The target is the Activator of Hsp90 ATPase homologue 1/2-like C-terminal domain-containing protein from a Marinilabiliales bacterium.

Target sequence: MKTINIQKTIYTSANTVFSHLTEQDKLMLWFAPQVIAVPSKNTIAAFAFGSEVNFKMKITEFEKDKLLEWLCVDGKIDWLNSVVKFSLEVASEGKTVLKFRHSKLDDHEKFDLWKSSWKSYLSQLKIRCESDK

Starting minibinder sequence: SRLRFNKFALAALRALGFSVDFGLTDADLERMSAEEFVARVVRRLRRAARENPDQREIIELYERALLRMYRRYRQ

All structures and changes in binding described here are predicted, not measured.

Consider A to G at position 15, in a loop of the binder. Its predicted affinity rises sharply. The alanine rests against the target's K56, whereas glycine only grazes K56 and I44, and the binder's neighbouring R14 gains a backbone hydrogen bond to K56. Glycine allows backbone angles that other residues resist, which may help the loop settle into this bond. This mutant becomes the running best.

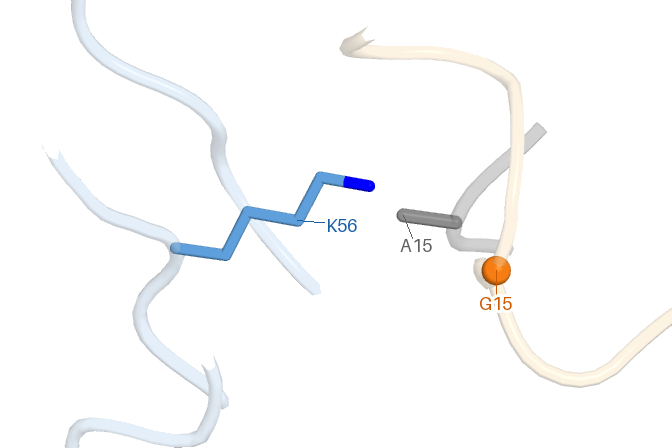
A to G at binder position 15 near the target's K56, with the old side chain gray, the new one orange and target residues blue. Here and below, any dashes link polar atoms that lie close in one sampled model; the discussion ignores those that don't recur across predictions.

Let's talk about V to I at position 20, also in a binder loop. It is predicted to hurt binding. Neither residue makes lasting contact with the target. The binder's R4 loses its contact with the target's G50, but the contacts offer no clear explanation for the decline. V20 stays.

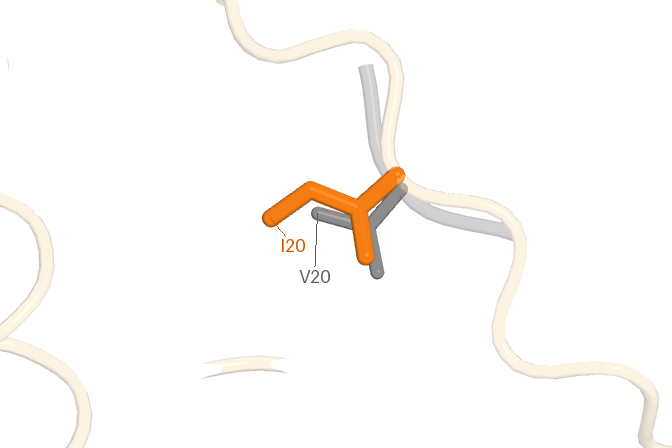
V to I at binder position 20, with no target residue close enough to be drawn.

As a result of A to I at position 12, in the binder's first helix, computed affinity drops steeply. Alanine touches the target's I36, and isoleucine reaches A46 and V53 as well. However, the binder's F8 loses the target's V35 and I36, and R4 loses G50. The larger, branched side chain probably crowds its neighbours out of position, so extra contacts at one site can come at a cost to the whole. A12 is kept.

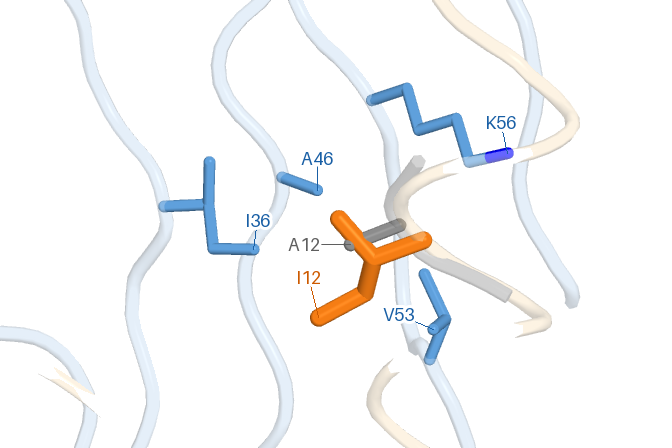
A to I at binder position 12, with the target's I36, A46, V53 and K56.

The next mutant carries L to I at position 16, in a binder loop, and is predicted to be roughly neutral for binding. Leucine lies against the target's I44, while isoleucine only brushes it, and the binder's R4 again loses the target's G50. Neither contact appears decisive. The running best is unchanged.

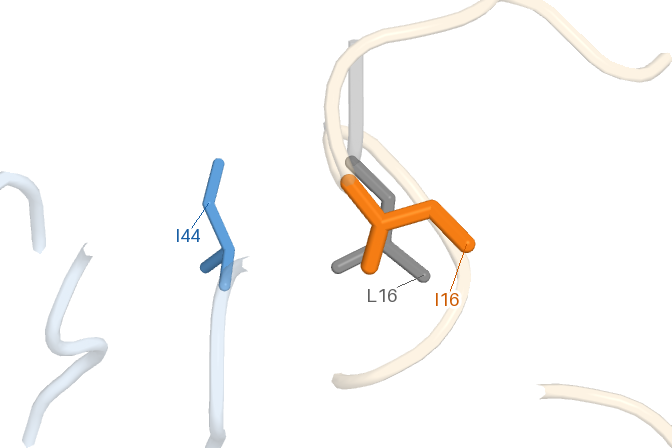
L to I at binder position 16, beside the target's I44.

Here's what L to I at position 13 does to this binder: it greatly lowers predicted affinity. From the first helix, leucine meets the target's I36, which isoleucine hardly reaches. The two are equally large, but isoleucine branches closer to the backbone and may fit the helix less well. The fading contact alone may not account for so large a drop. L13 stays.

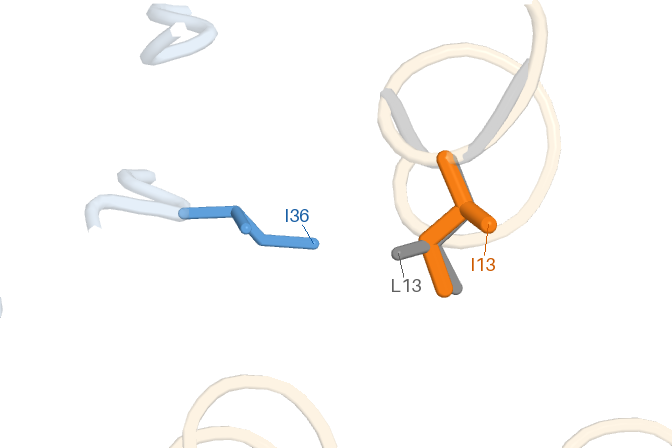
L to I at binder position 13, beside the target's I36.

Relative to the running best, Y to K at position 62 together with R to H at position 72 greatly weakens the modelled association. Both sit in the binder's fourth helix. Y62 covers the target's I36 and V38 and hydrogen bonds to the backbone of I44, while R72 leans on the target's M28. The mutant cannot be placed reliably on the target, so its contacts are unknown. Losing the tyrosine is a plausible cause, but the two substitutions cannot be separated, and both are dropped.

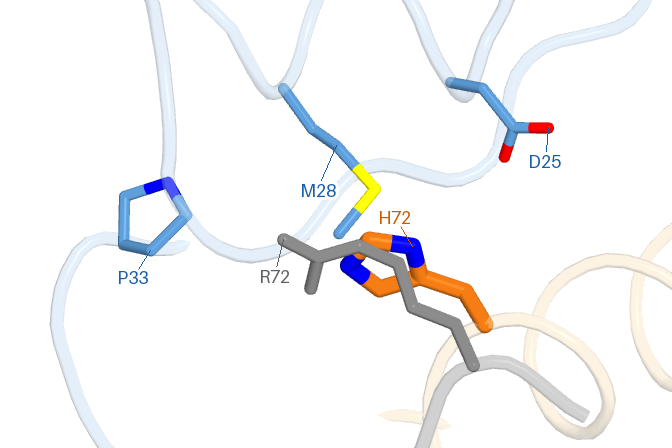
R to H at binder position 72, with the target's D25, M28 and P33.

Consider N to Q at position 6 with M to L at position 69. Relative to the running best, predicted affinity is raised. Position 6, in the binder's first helix, has no persistent target contact with either residue. In the fourth helix, M69 touches the target's I36, and leucine adds M28. The binder's A65 also gains I36, while L13 loses it. Leucine may fill this nonpolar patch better, and glutamine generally suits a helix better than asparagine, so either could contribute. Both are carried forward in the new running best.

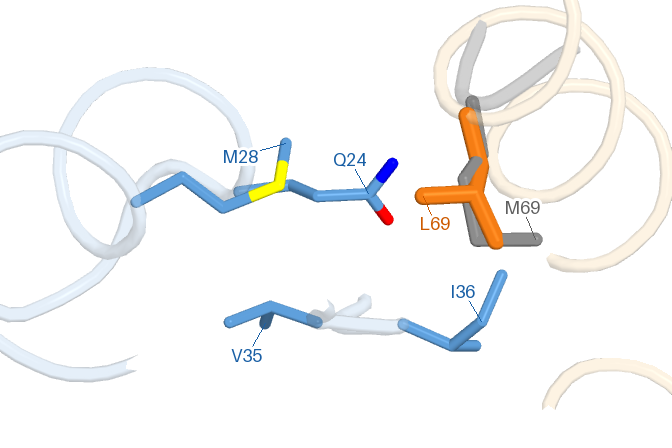
M to L at binder position 69, with the target's Q24, M28, V35 and I36.

Let's talk about R to Y at position 4 with Y to L at position 62. The pair is expected to hurt binding. In the binder's first helix, R4 lies along the target's Q34, G50 and S51, of which tyrosine keeps only S51. L62 retains the target's V38 but loses I36 and, having no hydroxyl, the hydrogen bond to I44. The binder's L69 gains Q34, but A65 loses I36. Thinner coverage of I36 may matter, though neither substitution can be singled out. Neither is kept.

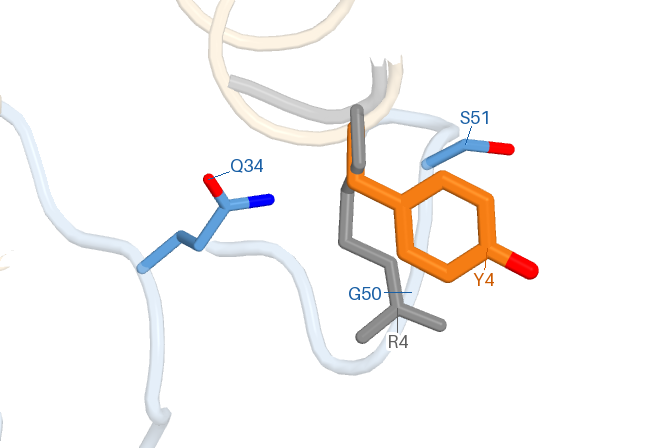
R to Y at binder position 4, with the target's Q34, G50 and S51.

As a result of A to L at position 65, in the binder's fourth helix, predicted affinity decreases sharply. The backbone hydrogen bond to the target's Q24 survives, but the side chain trades I36 for Q24, A37 and V38. The binder's R68 gains a salt bridge to the target's D25, and R4 loses Q34. Leucine may be awkward here because it puts branched, nonpolar bulk beside polar groups that it cannot bond with. A65 stays.

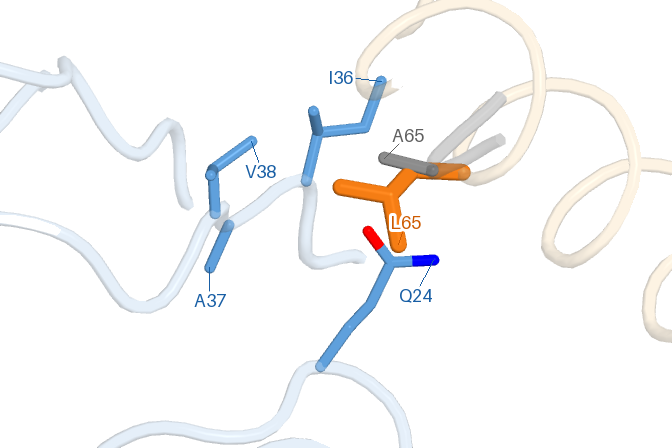
A to L at binder position 65, with the target's Q24, I36, A37 and V38.

Another mutant carries A to Q at position 65, and its computed effect on binding is about neutral. Glutamine also gives up the target's I36 and keeps the backbone bond to Q24, but it adds hydrogen bonds to Q24 and to the backbone of A37. The binder's L13 regains I36, and R68 pairs with the target's D25. Size alone therefore seems not to explain the leucine result, since a long side chain with suitable polar groups is tolerated. With no clear gain, the running best keeps alanine.

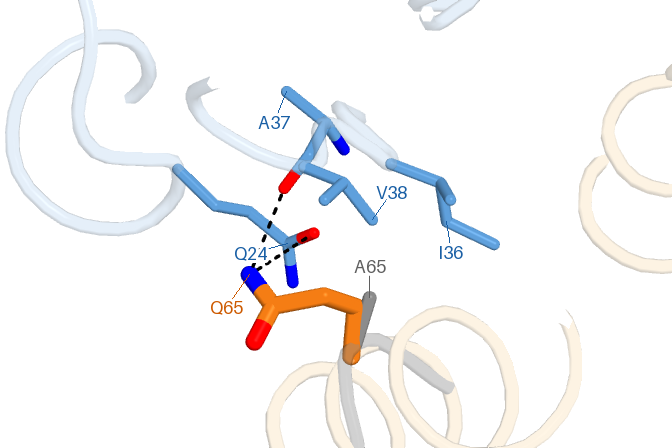
A to Q at binder position 65, with the target's Q24, I36, A37 and V38.

Here's what L to K at position 61 does: it leaves predicted affinity about where it was. Both residues reach from the binder's fourth helix to the target's V38, although the binder's A11 loses the target's V53 and I58 loses T43. Lysine's hydrocarbon stem can probably stand in for leucine while its charged tip stays in water. The substitution is not carried forward.

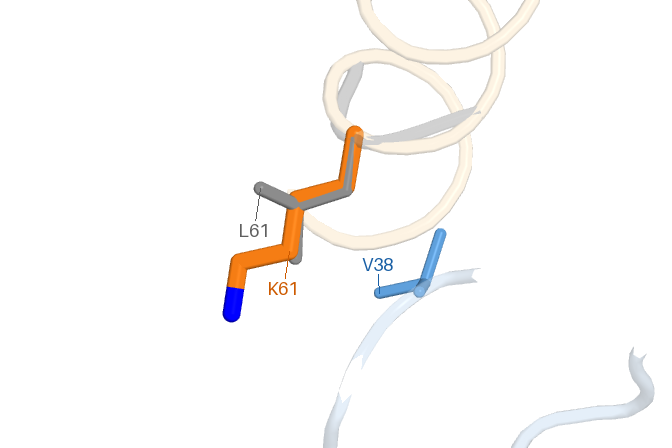
L to K at binder position 61, beside the target's V38.

Relative to the running best, R to N at position 4 with A to Q at position 65 scarcely alters the modelled association. The shorter N4 keeps only the target's S51. Q65 again hydrogen bonds to the target's Q24 and the A37 backbone, while the binder's L13 regains I36 and I58 loses T43. Since Q65 is about neutral alone, arginine's longer reach at position 4 seems to add little. The running best stands.

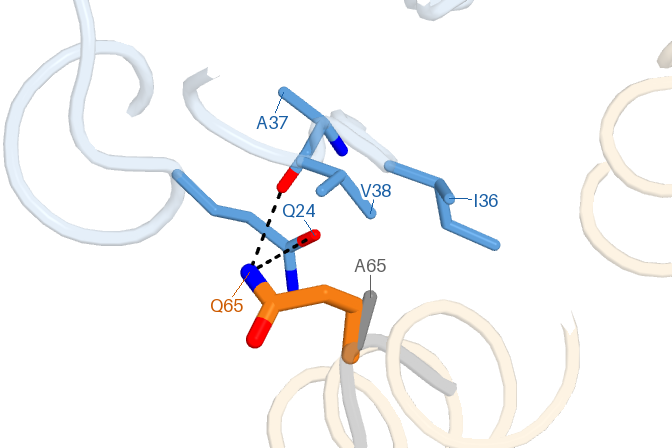
A to Q at binder position 65 in the double mutant, with the target's Q24, I36, A37 and V38.

Consider A to M at position 12 with G to F at position 15. Predicted affinity is greatly lowered. In the running best, A12 touches the target's I36 and G15 skims I44, but the mutant yields no trustworthy bound arrangement. Both substitutions put bulk where a very small residue sits close to the target, so crowding is a reasonable guess, with either or both responsible. Both are discarded.

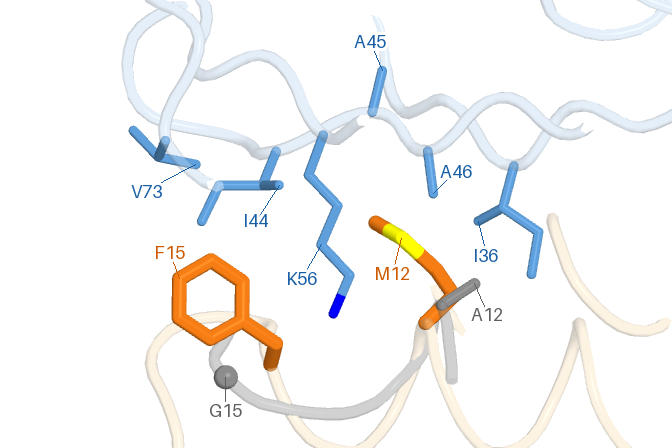
A to M at binder position 12 and G to F at position 15, with target residues including I36, I44, A46 and K56.

Let's talk about R to V at position 4. It makes little difference to predicted binding. Valine keeps the target's G50 and S51 and loses Q34, while the binder's K7 picks up S51 and A11 loses V53. Tested alone, this substitution suggests that the position needs neither a positive charge nor a long side chain. R4 remains in the running best.

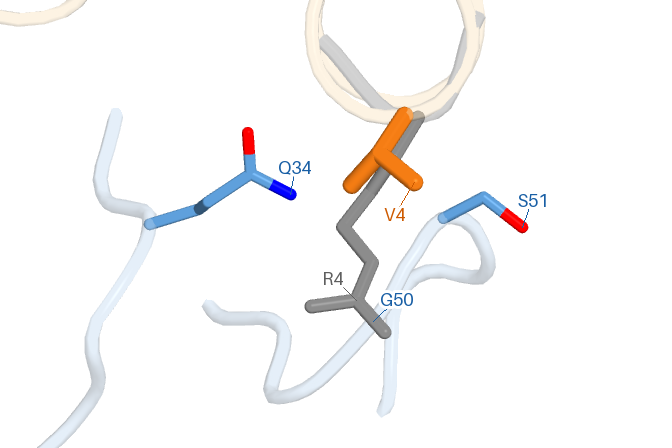
R to V at binder position 4, with the target's Q34, G50 and S51.

As a result of F to E at position 8, in the binder's first helix, computed affinity decreases. The phenylalanine ring spreads across the target's Q34, V35, I36, A46, F47, A48 and V53, while glutamate keeps only A48. Other contacts shift, with the binder's A65 losing I36, L13 regaining it and L16 reaching the target's K56. A charged carboxylate is probably a poor replacement for a broad ring on this largely nonpolar strand surface. F8 stays.

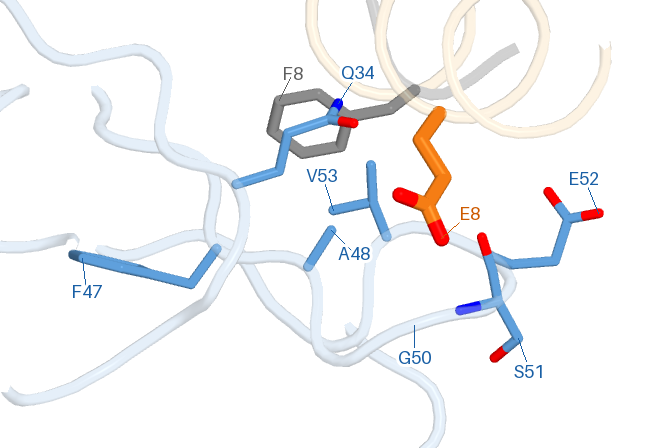
F to E at binder position 8, with target residues including Q34, F47, A48 and V53.

The next mutant combines F to M at position 8 with A to H at position 12, and is predicted to be strongly destabilizing for binding. No dependable placement on the target emerges, so the new contacts cannot be described. The pair removes the ring that covers the target's strands and enlarges the small residue beside the target's I36. Either change could spoil the fit, and neither is kept.

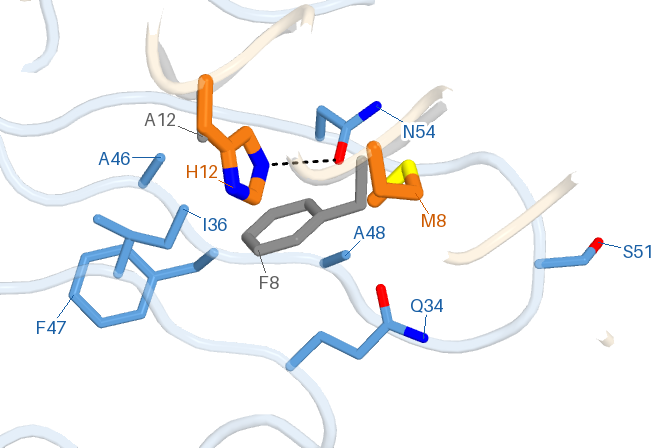
F to M at binder position 8 and A to H at position 12, with target residues including Q34, I36, A46 and F47.

Here's what F to P at position 8 does: it sharply lowers predicted affinity. Proline loses all of the ring's contacts and touches only the target's S51. The binder's R4 also loses the target's Q34 and G50, and A65 loses I36, although L13 and L69 pick up I36 and Q34 respectively. Proline cannot donate a backbone hydrogen bond and may distort the helix, which could explain why it fares worse than glutamate. The running best retains F8.

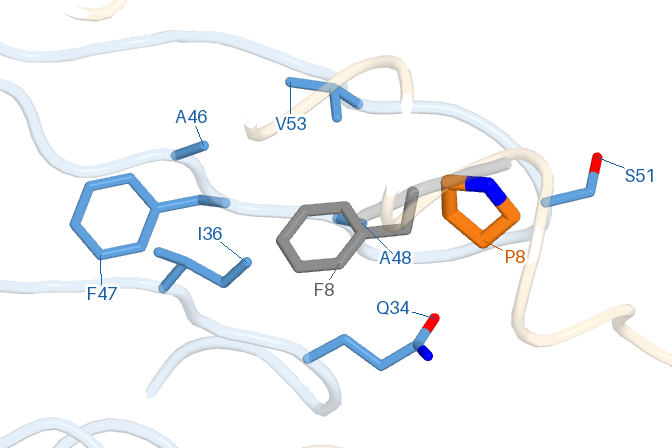
F to P at binder position 8, with target residues including I36, F47, A48 and S51.

Relative to the running best, F to Q at position 8 with A to S at position 65 greatly weakens the modelled association. Q8 keeps only the target's A48 from the ring's footprint and adds a hydrogen bond to the G50 backbone. S65 preserves alanine's contacts and adds hydrogen bonds to the target's Q24 and the A37 backbone. The new bonds apparently cannot make up for the lost nonpolar contact, though serine's own effect is untested. Both substitutions are dropped.

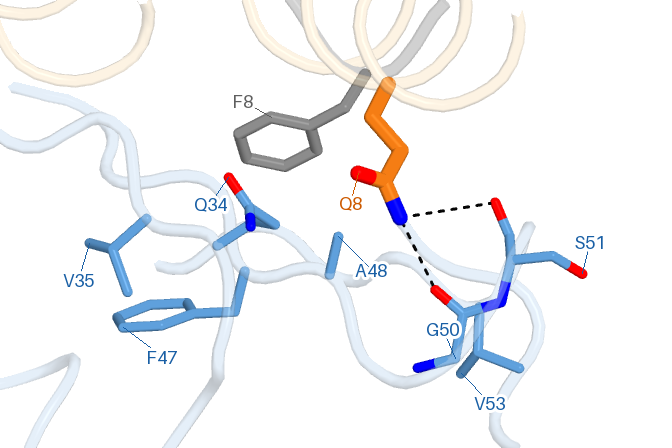
F to Q at binder position 8, with target residues including Q34, F47, A48 and G50.

Consider R to L at position 4 with A to R at position 11, both in the binder's first helix. Predicted affinity is neither clearly raised nor lowered. L4 keeps only the target's S51. R11 loses alanine's contact with the target's V53 but preserves the hydrogen bond to K56, which uses the binder's backbone and so needs no particular side chain. The binder's I58 also loses the target's T43. The running best is unchanged.

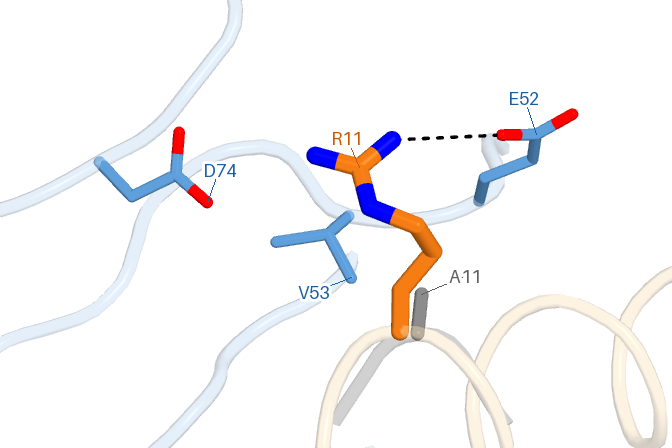
A to R at binder position 11, with the target's E52, V53 and D74.

The best design overall carries A to G at position 15, N to Q at position 6 and M to L at position 69. It is predicted to bind far better than the starting design, and its interface is modelled with confidence.

Final sequence: SRLRFQKFALAALRGLGFSVDFGLTDADLERMSAEEFVARVVRRLRRAARENPDQREIIELYERALLRLYRRYRQ

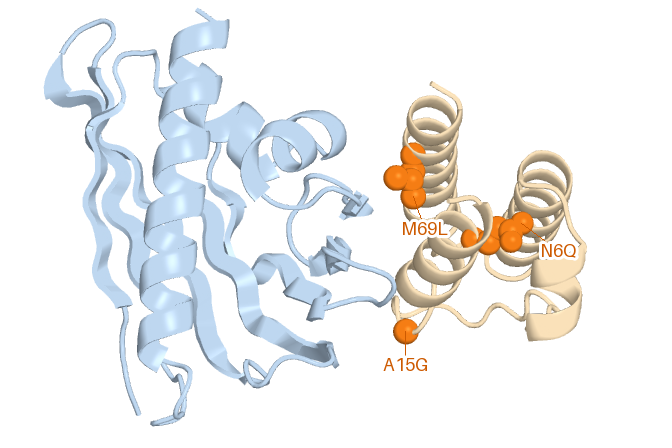
The whole final complex, with the target pale blue, the binder pale orange and the side chains that differ from the start as orange spheres.

The predictions favor a binder that covers the target's nonpolar strand surface around I36. The binder's F8 supplies a broad aromatic ring there, and Y62 appears to combine nonpolar contact with a hydrogen bond to the target's I44 backbone, although it is never changed alone. Beside them, the predictions favor small alanine at position 12, leucine at 13, and glycine at 15, with the binder's backbone at 11 and 14 bonding to the target's K56. L69, introduced together with Q6, bridges the target's M28 and I36. Position 65 accepts alanine or a hydrogen-bonding glutamine, while positions 4 and 61, and probably 11, tolerate quite different side chains.

The predictions argue against charged, polar or helix-breaking residues at binder position 8, added bulk at 12, isoleucine at 13 or 20, and leucine at 65. They favor a close fit that leaves the central ring seated on the target over extra contacts that displace it.